The target is a bacterial DUF4145 domain-containing protein.

Target sequence: MISGIGYRKAIEFLVKDYLIFLNPENKEKILKQQLSPCINMLDNHNIKEIARRAAWLGNDETHYMRKWEDKDINDLKKLIEVTVYFIAMDVSAKKYLEEMK

Starting minibinder: PLSEEEIEAKVAGVEEAEREAIDAAFSGELSIEEAVERFDERLKEYLGKGSIMALYLHARLEAYLKSRSREEVEKRGEGLLEVLRIPLSSDFQ

Computed backbone of the complex, before any changes:
């Protein structure tokens, strides 16, 4: 079984790796930043808001808070999945555009 | 939908392929581009041609090899498992 800490790490890797892919010169800044400022650097509104909600659920699970009583680990998994697919599609599109210059 | 065993086999295969690519790139045996191409061939084997997850993992490994030390790449391996396992389990209710 995967813990909430593992999902929080997955969110962090997803967002930071994507930001570094977009702007490799920001590598050291991104690696040192907390997750919330990194999420704020995302340009797409929907993915930014999805990543925020995934981070909120990850924090609730870690601290065992009741703010999101109707949401559980399966909702966190779905939010991460949406984030993964969005990033993968954007990265794929950008790589194709680079190859077809 | 995939069984738990099938999912773990795919994850293990991808982890092995990634480790091989990392080793080849940092040893100098292959250029970064060659190592990533070899990894991509293995990704197609485990995840299928056209897999969005394979495209993501390809781009992620390339970014790692270009921007991080070997130690940093190896230390961050814990996140790979979740990034891959969740979409493979895509029958969430």
């Amino acid at each position: 079984m995967i813990s909430g800490i593992g999902y929080r790490k997955a969110i962090e890797f997803l967002v930071k790796d994507y930001l570094i892919f977009l702007n490799p010169e920001n590598k050291e800044k991104i690696l040192k930043q907390q997750l919330s400022p990194c999420i704020n650097m995302l340009d797409n509104h929907n993915i930014k808001e999805i990543a925020r909600r995934a981070a909120w659920l990850g924090n609730d699970e870690t601290h065992y808070m009741r703010k999101w009583e109707d949401k559980d680990i399966n909702d966190l998994k779905k939010l991460i999945e949406v984030t993964v697919y969005f990033i993968a599609m954007d990265v794929s599109a950008k790589k194709y555009l680079e190859e077809m210059k | 939908p995939l069984s738990e065993e099938e999912i773990e086999a795919k994850v293990a295969g991808v982890e092995e392929a990634e480790r091989e690519a990392i080793d080849a790139a940092f040893s100098g045996e292959l250029s970064i581009e060659e190592a990533v191409e070899r990894f991509d061939e293995r990704l197609k084997e485990y995840l299928g041609k056209g897999s969005i997850m394979a495209l993501y993992l390809h781009a992620r490994l390339e970014a790692y090899l270009k921007s991080r030390s070997r130690e940093e790449v190896e230390k961050r391996g814990e996140g790979l498992l979740e990034v891959l396992r969740i979409p493979l389990s895509s029958d969430f209710q």

Every structure and binding effect described here is a computational prediction, not a measurement.

The S67I variant makes a weaker predicted interaction than the starting design. Binder position 67 is in helix 3, but neither serine nor isoleucine there gives a reliably placed complex, so there are no contacts to explain the loss.

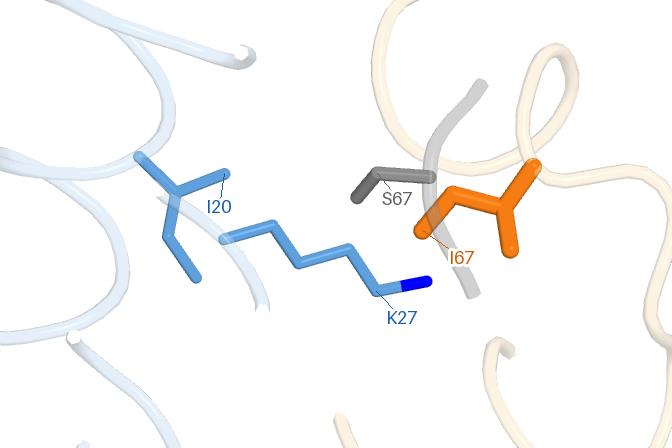
S67I near target Ile20 and Lys27, with the old side chain gray, the new one orange and target residues blue. In every panel, a dashed line is a polar contact in that particular model; only those that persist from model to model count as bonds in the text.

What I86L/F92R does to predicted binding is weaken it relative to the start. The binder gets a differently branched side chain in helix 4 and a charge in place of a ring in its tail. Docking remains uncertain, and the two effects can't be separated.

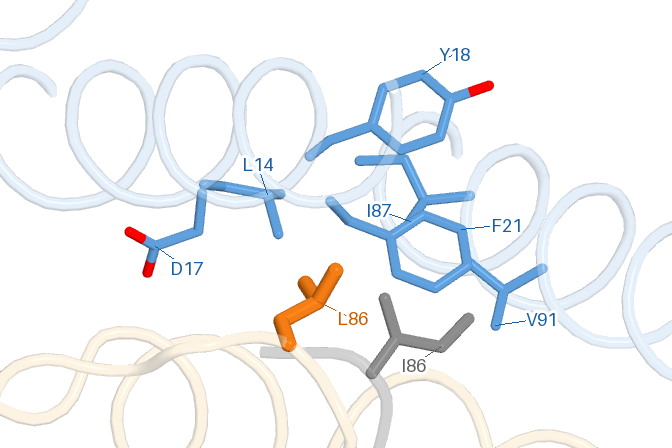
I86L, old binder overlaid on the new pose, with target Leu14, Asp17, Tyr18, Phe21, Ile87 and Val91.

Y56H produces looser predicted binding than the start. Histidine puts a smaller, more polar ring on binder helix 3, but without a dependable pose I can't tie the result to any contact.

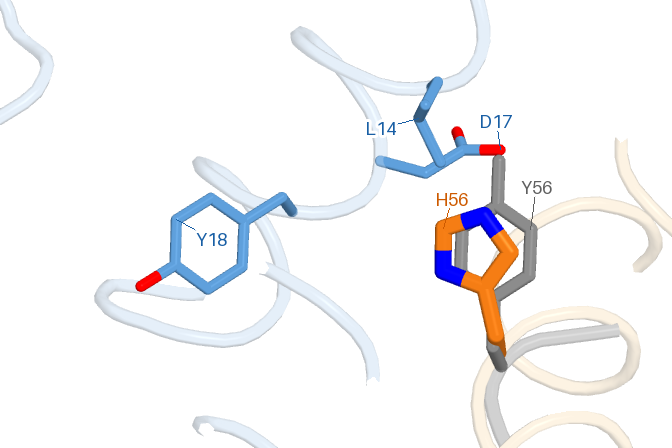
Y56H, old binder overlaid on the new pose, with target Leu14, Asp17 and Tyr18.

Following E62M/Q93R, predicted affinity decreases from the starting level. The pair removes a negative charge from binder helix 3 and adds a positive one at the C-terminus, and the binder still finds no definite position.

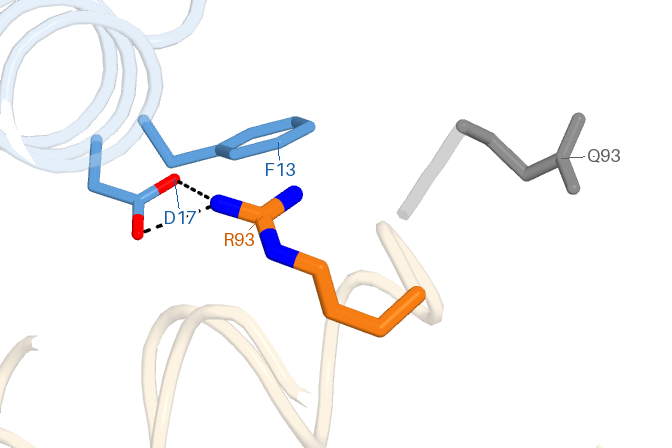
Q93R, old binder overlaid on the new pose, with target Phe13 and Asp17.

Variant E78L has lower computed affinity than the start. Trading an acid for a hydrophobic side chain in binder helix 4 leaves the docking unresolved, so the starting sequence remains the best design so far.

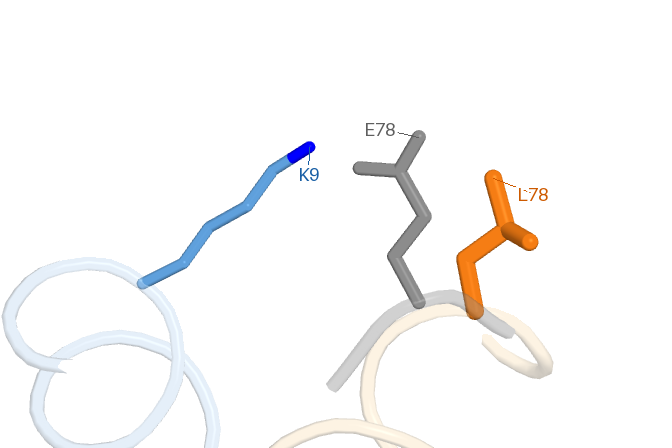
E78L with target Lys9.

The R68E variant's predicted interaction gains strength over the start. There is now a credible pose, in which Glu68, in the binder loop after helix 3, rests against target Lys27 and forms a salt bridge with it. Arginine would plausibly have been repelled by that lysine. R68E is carried forward.

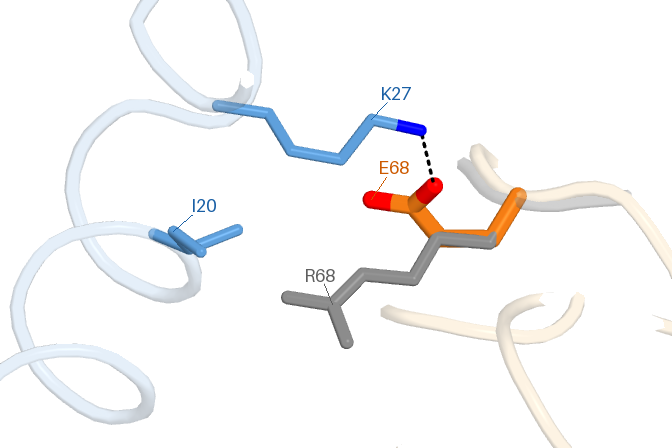
R68E, old binder overlaid on the new pose, with target Ile20 and Lys27.

E62R/E68F greatly strengthens predicted binding over the best design so far. Binder position 62 gives up a salt bridge to target Lys95, and its arginine finds no lasting partner. Position 68 also loses its salt bridge, but the phenylalanine lies against target Ile20, Pro24 and Lys27. Binder Tyr64 picks up target Ile20, binder Ser67 meets target Pro24, and binder Arg76 moves its packing from target Ile20 to Phe13.

A ring covering that largely nonpolar patch is a reasonable explanation, though neither mutation is tested alone. Both are kept.

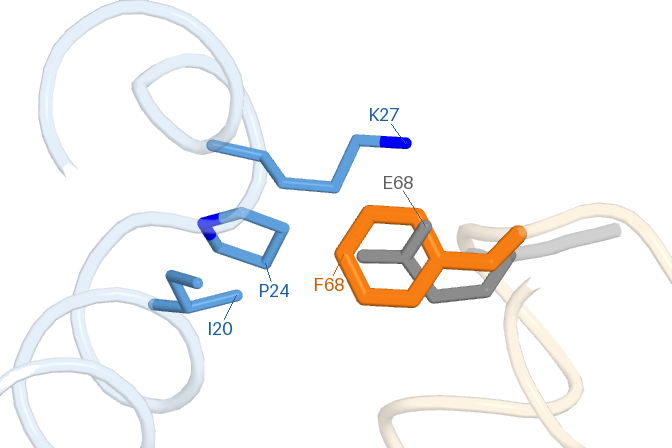
E68F with target Ile20, Pro24 and Lys27.

Adding L55K produces tighter predicted binding. In binder helix 3, the leucine packed against target Ser92, whereas the lysine only grazes it, and binder Ile86 loses contact with target Glu81. Those losses don't explain a gain, although lysine may be more comfortable at a partly exposed edge. The best design so far now carries L55K, E62R and R68F relative to the start.

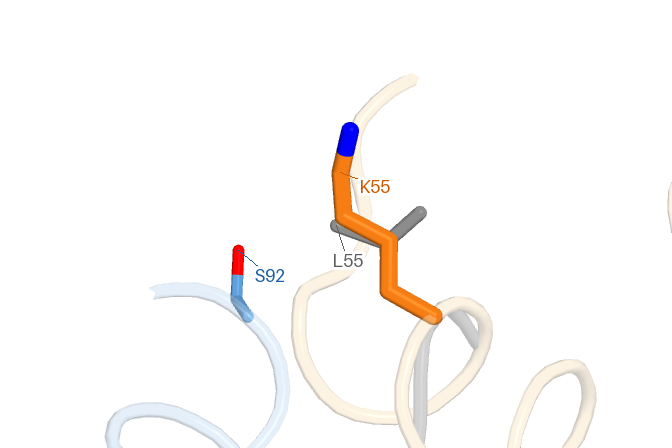
L55K with target Ser92.

With S67I on this background, predicted affinity falls sharply. Binder Ser67 sat against target Pro24, and with isoleucine the complex no longer has a trustworthy pose. A bulky, branched side chain may not fit at this end of the helix, which would be consistent with its earlier result.

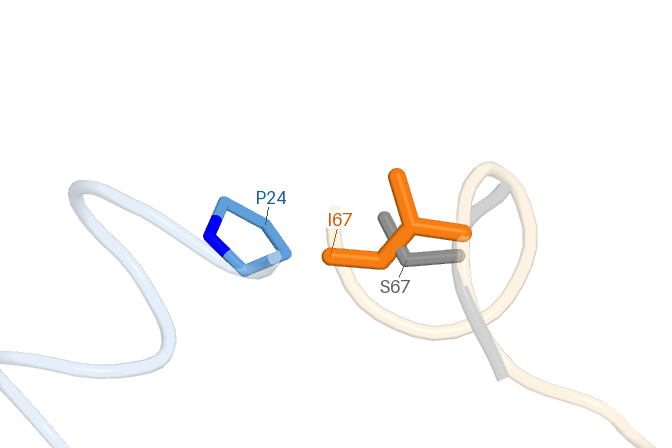
S67I, variant overlaid on the earlier pose, with target Pro24.

Variant D91Q has much lower computed affinity than the best design so far. Asp91, in the binder's tail, only brushed target Lys78, and glutamine holds no contact. Further away, binder Ala59 swaps target Phe21 for Lys95, and binder Val83 leaves target Phe13. The acid may offer useful attraction toward Lys78, but such a faint contact hardly accounts for the size of the drop.

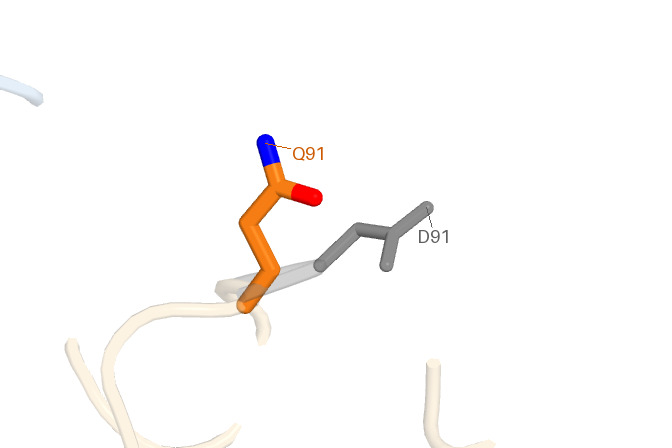
D91Q, old binder overlaid on the new pose, with no target residue near enough to draw.

The K75E variant's predicted interaction is far weaker than that of the best design so far. Neither residue at this helix 4 position keeps in touch with the target, yet binder Ala59, Tyr64 and Ser67 lose their packing on target Phe21, Ile20 and Pro24, respectively. The charge reversal seems to act indirectly, perhaps by altering how the binder's helices sit together.

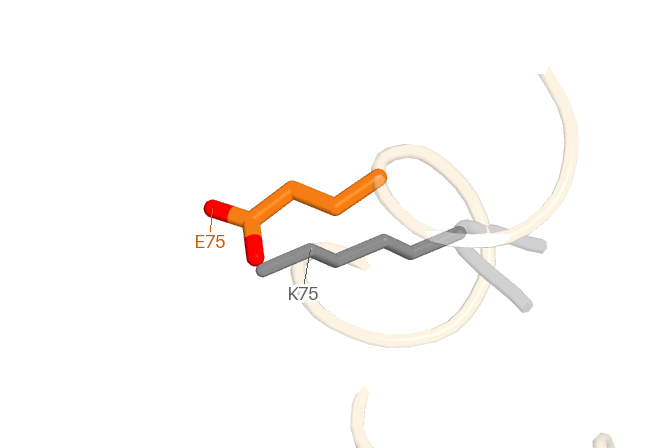
K75E, with no target residue near enough to draw.

S89D weakens predicted binding against the best design so far. At the end of binder helix 4, a hydrogen bond from serine to target Lys77 becomes a salt bridge from aspartate. That looks attractive on paper, but a charged group is costly to strip of water, and the new pairing may not repay that cost.

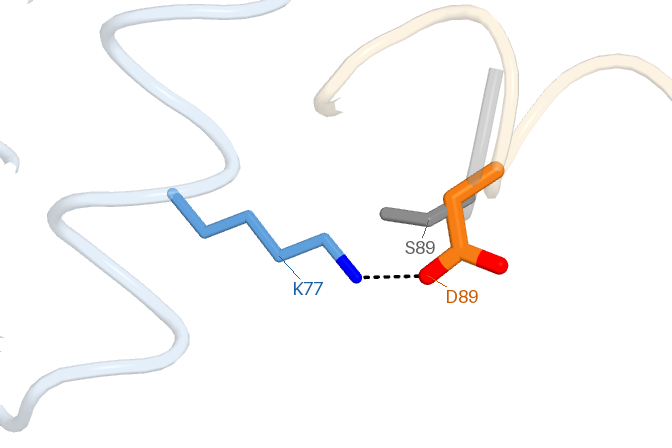
S89D with target Lys77.

F92N, compared with the best design so far, produces much looser modelled binding. The phenylalanine in the binder's tail lay against target Glu81, while the smaller, polar asparagine has no stable contact. Binder His58 gains a hydrogen bond to target Lys95, but binder Tyr64 and Ser67 come away from target Ile20 and Pro24. The ring may help steady the whole pose.

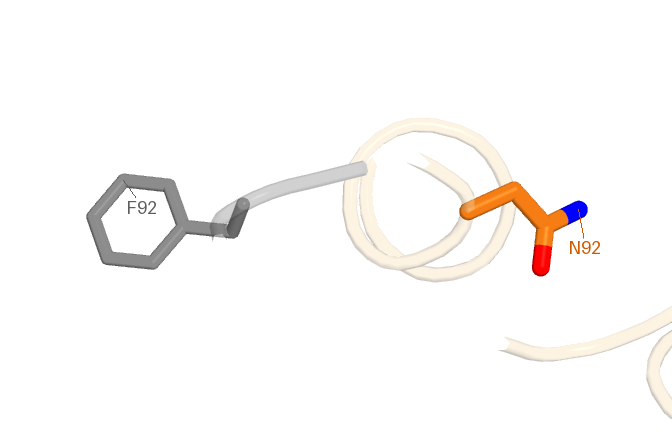
F92N, old binder overlaid on the new pose, with no target residue near enough to draw.

Following Y64H, predicted affinity drops far below the best design so far. Tyr64 in binder helix 3 hydrogen-bonds to both the side chain and backbone of target Asp17 while packing against target Ile20 and Phe21. Histidine keeps only the side-chain bond, and the pose shifts. The backbone of binder Pro87 gains a hydrogen bond to target Tyr85, but binder Met53 leaves that tyrosine, and binder Ala59 and Ala63 leave target Phe21. Histidine probably lacks the reach and nonpolar surface to do both of tyrosine's jobs.

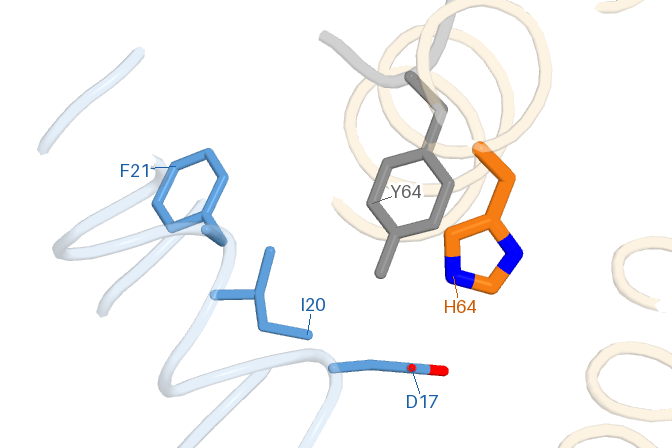
Y64H with target Asp17, Ile20 and Phe21.

Variant R76Y has far lower predicted affinity than the best design so far. Arg76 in binder helix 4 lies against target Phe13 and forms a salt bridge with target Asp17. Tyrosine could offer packing but has no positive charge, which may be why no convincing pose survives.

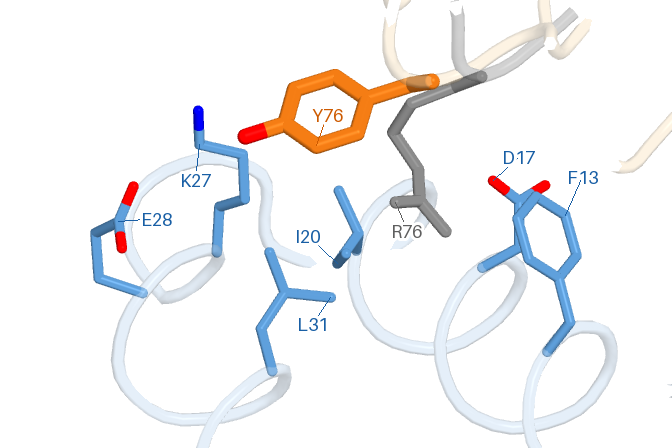
R76Y, variant overlaid on the earlier pose, with target Phe13, Asp17, Ile20, Lys27, Glu28 and Leu31.

The Y64H/D91Q variant's computed interaction loses strength against the best design so far, though less than with either mutation alone. Binder His64 merely packs on target Asp17, and binder Gln91 skims target Tyr85. Binder Ile52 and Met53 lose target Tyr85, and binder Ala59 loses target Phe21. New contacts may partly compensate: the backbone of binder Ile52 hydrogen-bonds to target Ser92, and binder Lys55 packs against target Ser92 and Lys95. The two penalties evidently don't just add up.

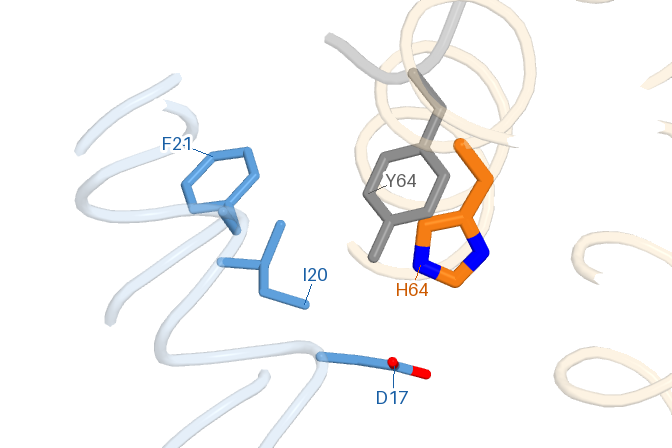
Y64H in the double variant, with target Asp17, Ile20 and Phe21.

Y56A severely weakens predicted binding relative to the best design so far. The tyrosine on binder helix 3 covers target Ile87, Ala88 and Val91, and with alanine the binder has no well-defined placement. This hydrophobic patch appears to need a large side chain, in keeping with the earlier loss from histidine.

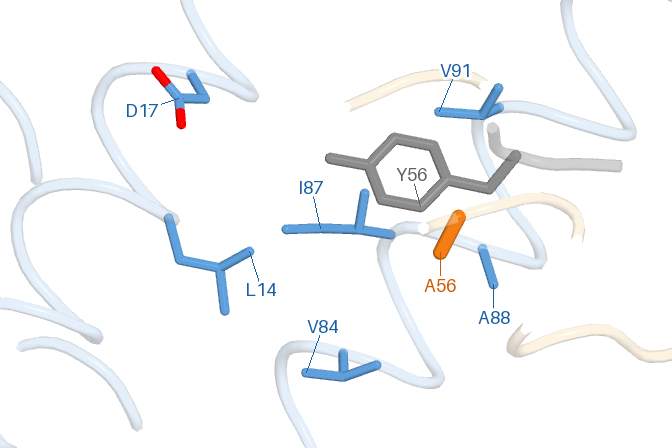
Y56A with target Leu14, Asp17, Val84, Ile87, Ala88 and Val91.

L80A produces much looser predicted binding than the best design so far. Leucine in binder helix 4 packs against target Phe13, which alanine scarcely reaches. Binder Tyr56 loses target Val91, and binder Ala59 and Tyr64 lose target Phe21. Binder Tyr64 now packs on target Asp17, and binder Arg62 ends up near the like charge of target Lys95. Removing the leucine probably leaves a gap that unsettles the neighboring packing.

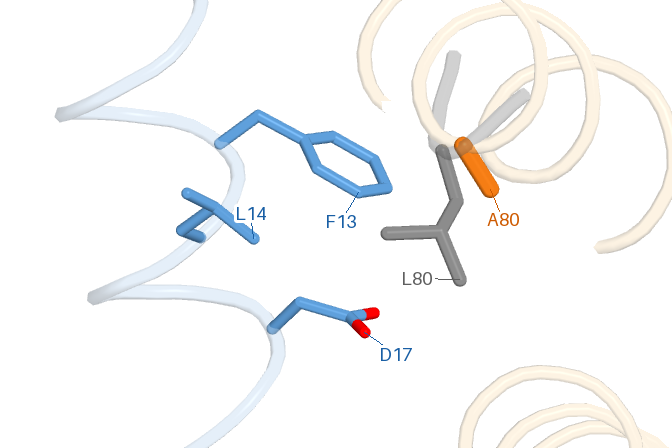
L80A with target Phe13, Leu14 and Asp17.

The best design overall is the starting sequence with L55K/E62R/R68F. It has a confidently modelled interface and far stronger predicted binding than the start.

Final sequence: PLSEEEIEAKVAGVEEAEREAIDAAFSGELSIEEAVERFDERLKEYLGKGSIMAKYLHARLRAYLKSFSREEVEKRGEGLLEVLRIPLSSDFQ

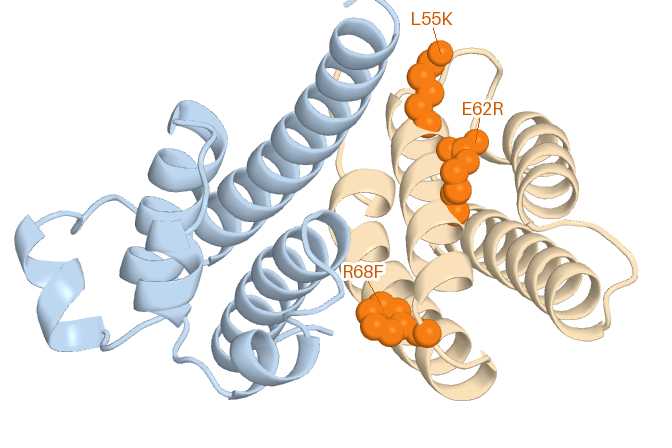
The final complex, with the target pale blue, the binder pale orange and side chains that differ from the start as orange spheres.

For this target, the predictions favor two helices presenting a broad hydrophobic face with well-placed polar partners. On the binder, that means a large ring at 56 over target Ile87, Ala88 and Val91, a leucine-sized side chain at 80 against target Phe13, and a tyrosine at 64 that bonds to target Asp17 while covering Ile20 and Phe21. Binder Arg76 supplies both packing on target Phe13 and a positive charge for Asp17. Binder Ile52, Met53, Val83, Leu84, Ile86 and Pro87 extend the nonpolar face, and binder Arg60 and Glu72 pair with target Asp17 and Lys27, though none of these is tested individually.

Around the edges, the models prefer a small binder residue at 67 beside target Pro24, phenylalanine at 68 (tested only together with Arg62), lysine at 55, serine at 89 for target Lys77, and a ring at 92 against target Glu81. They argue against shrinking the large anchors, adding bulk at 67, or assuming that a salt bridge beats a neutral contact. They also argue against treating binder Lys75 and Asp91 as free to change, since both matter to predicted binding despite little or no contact with the target.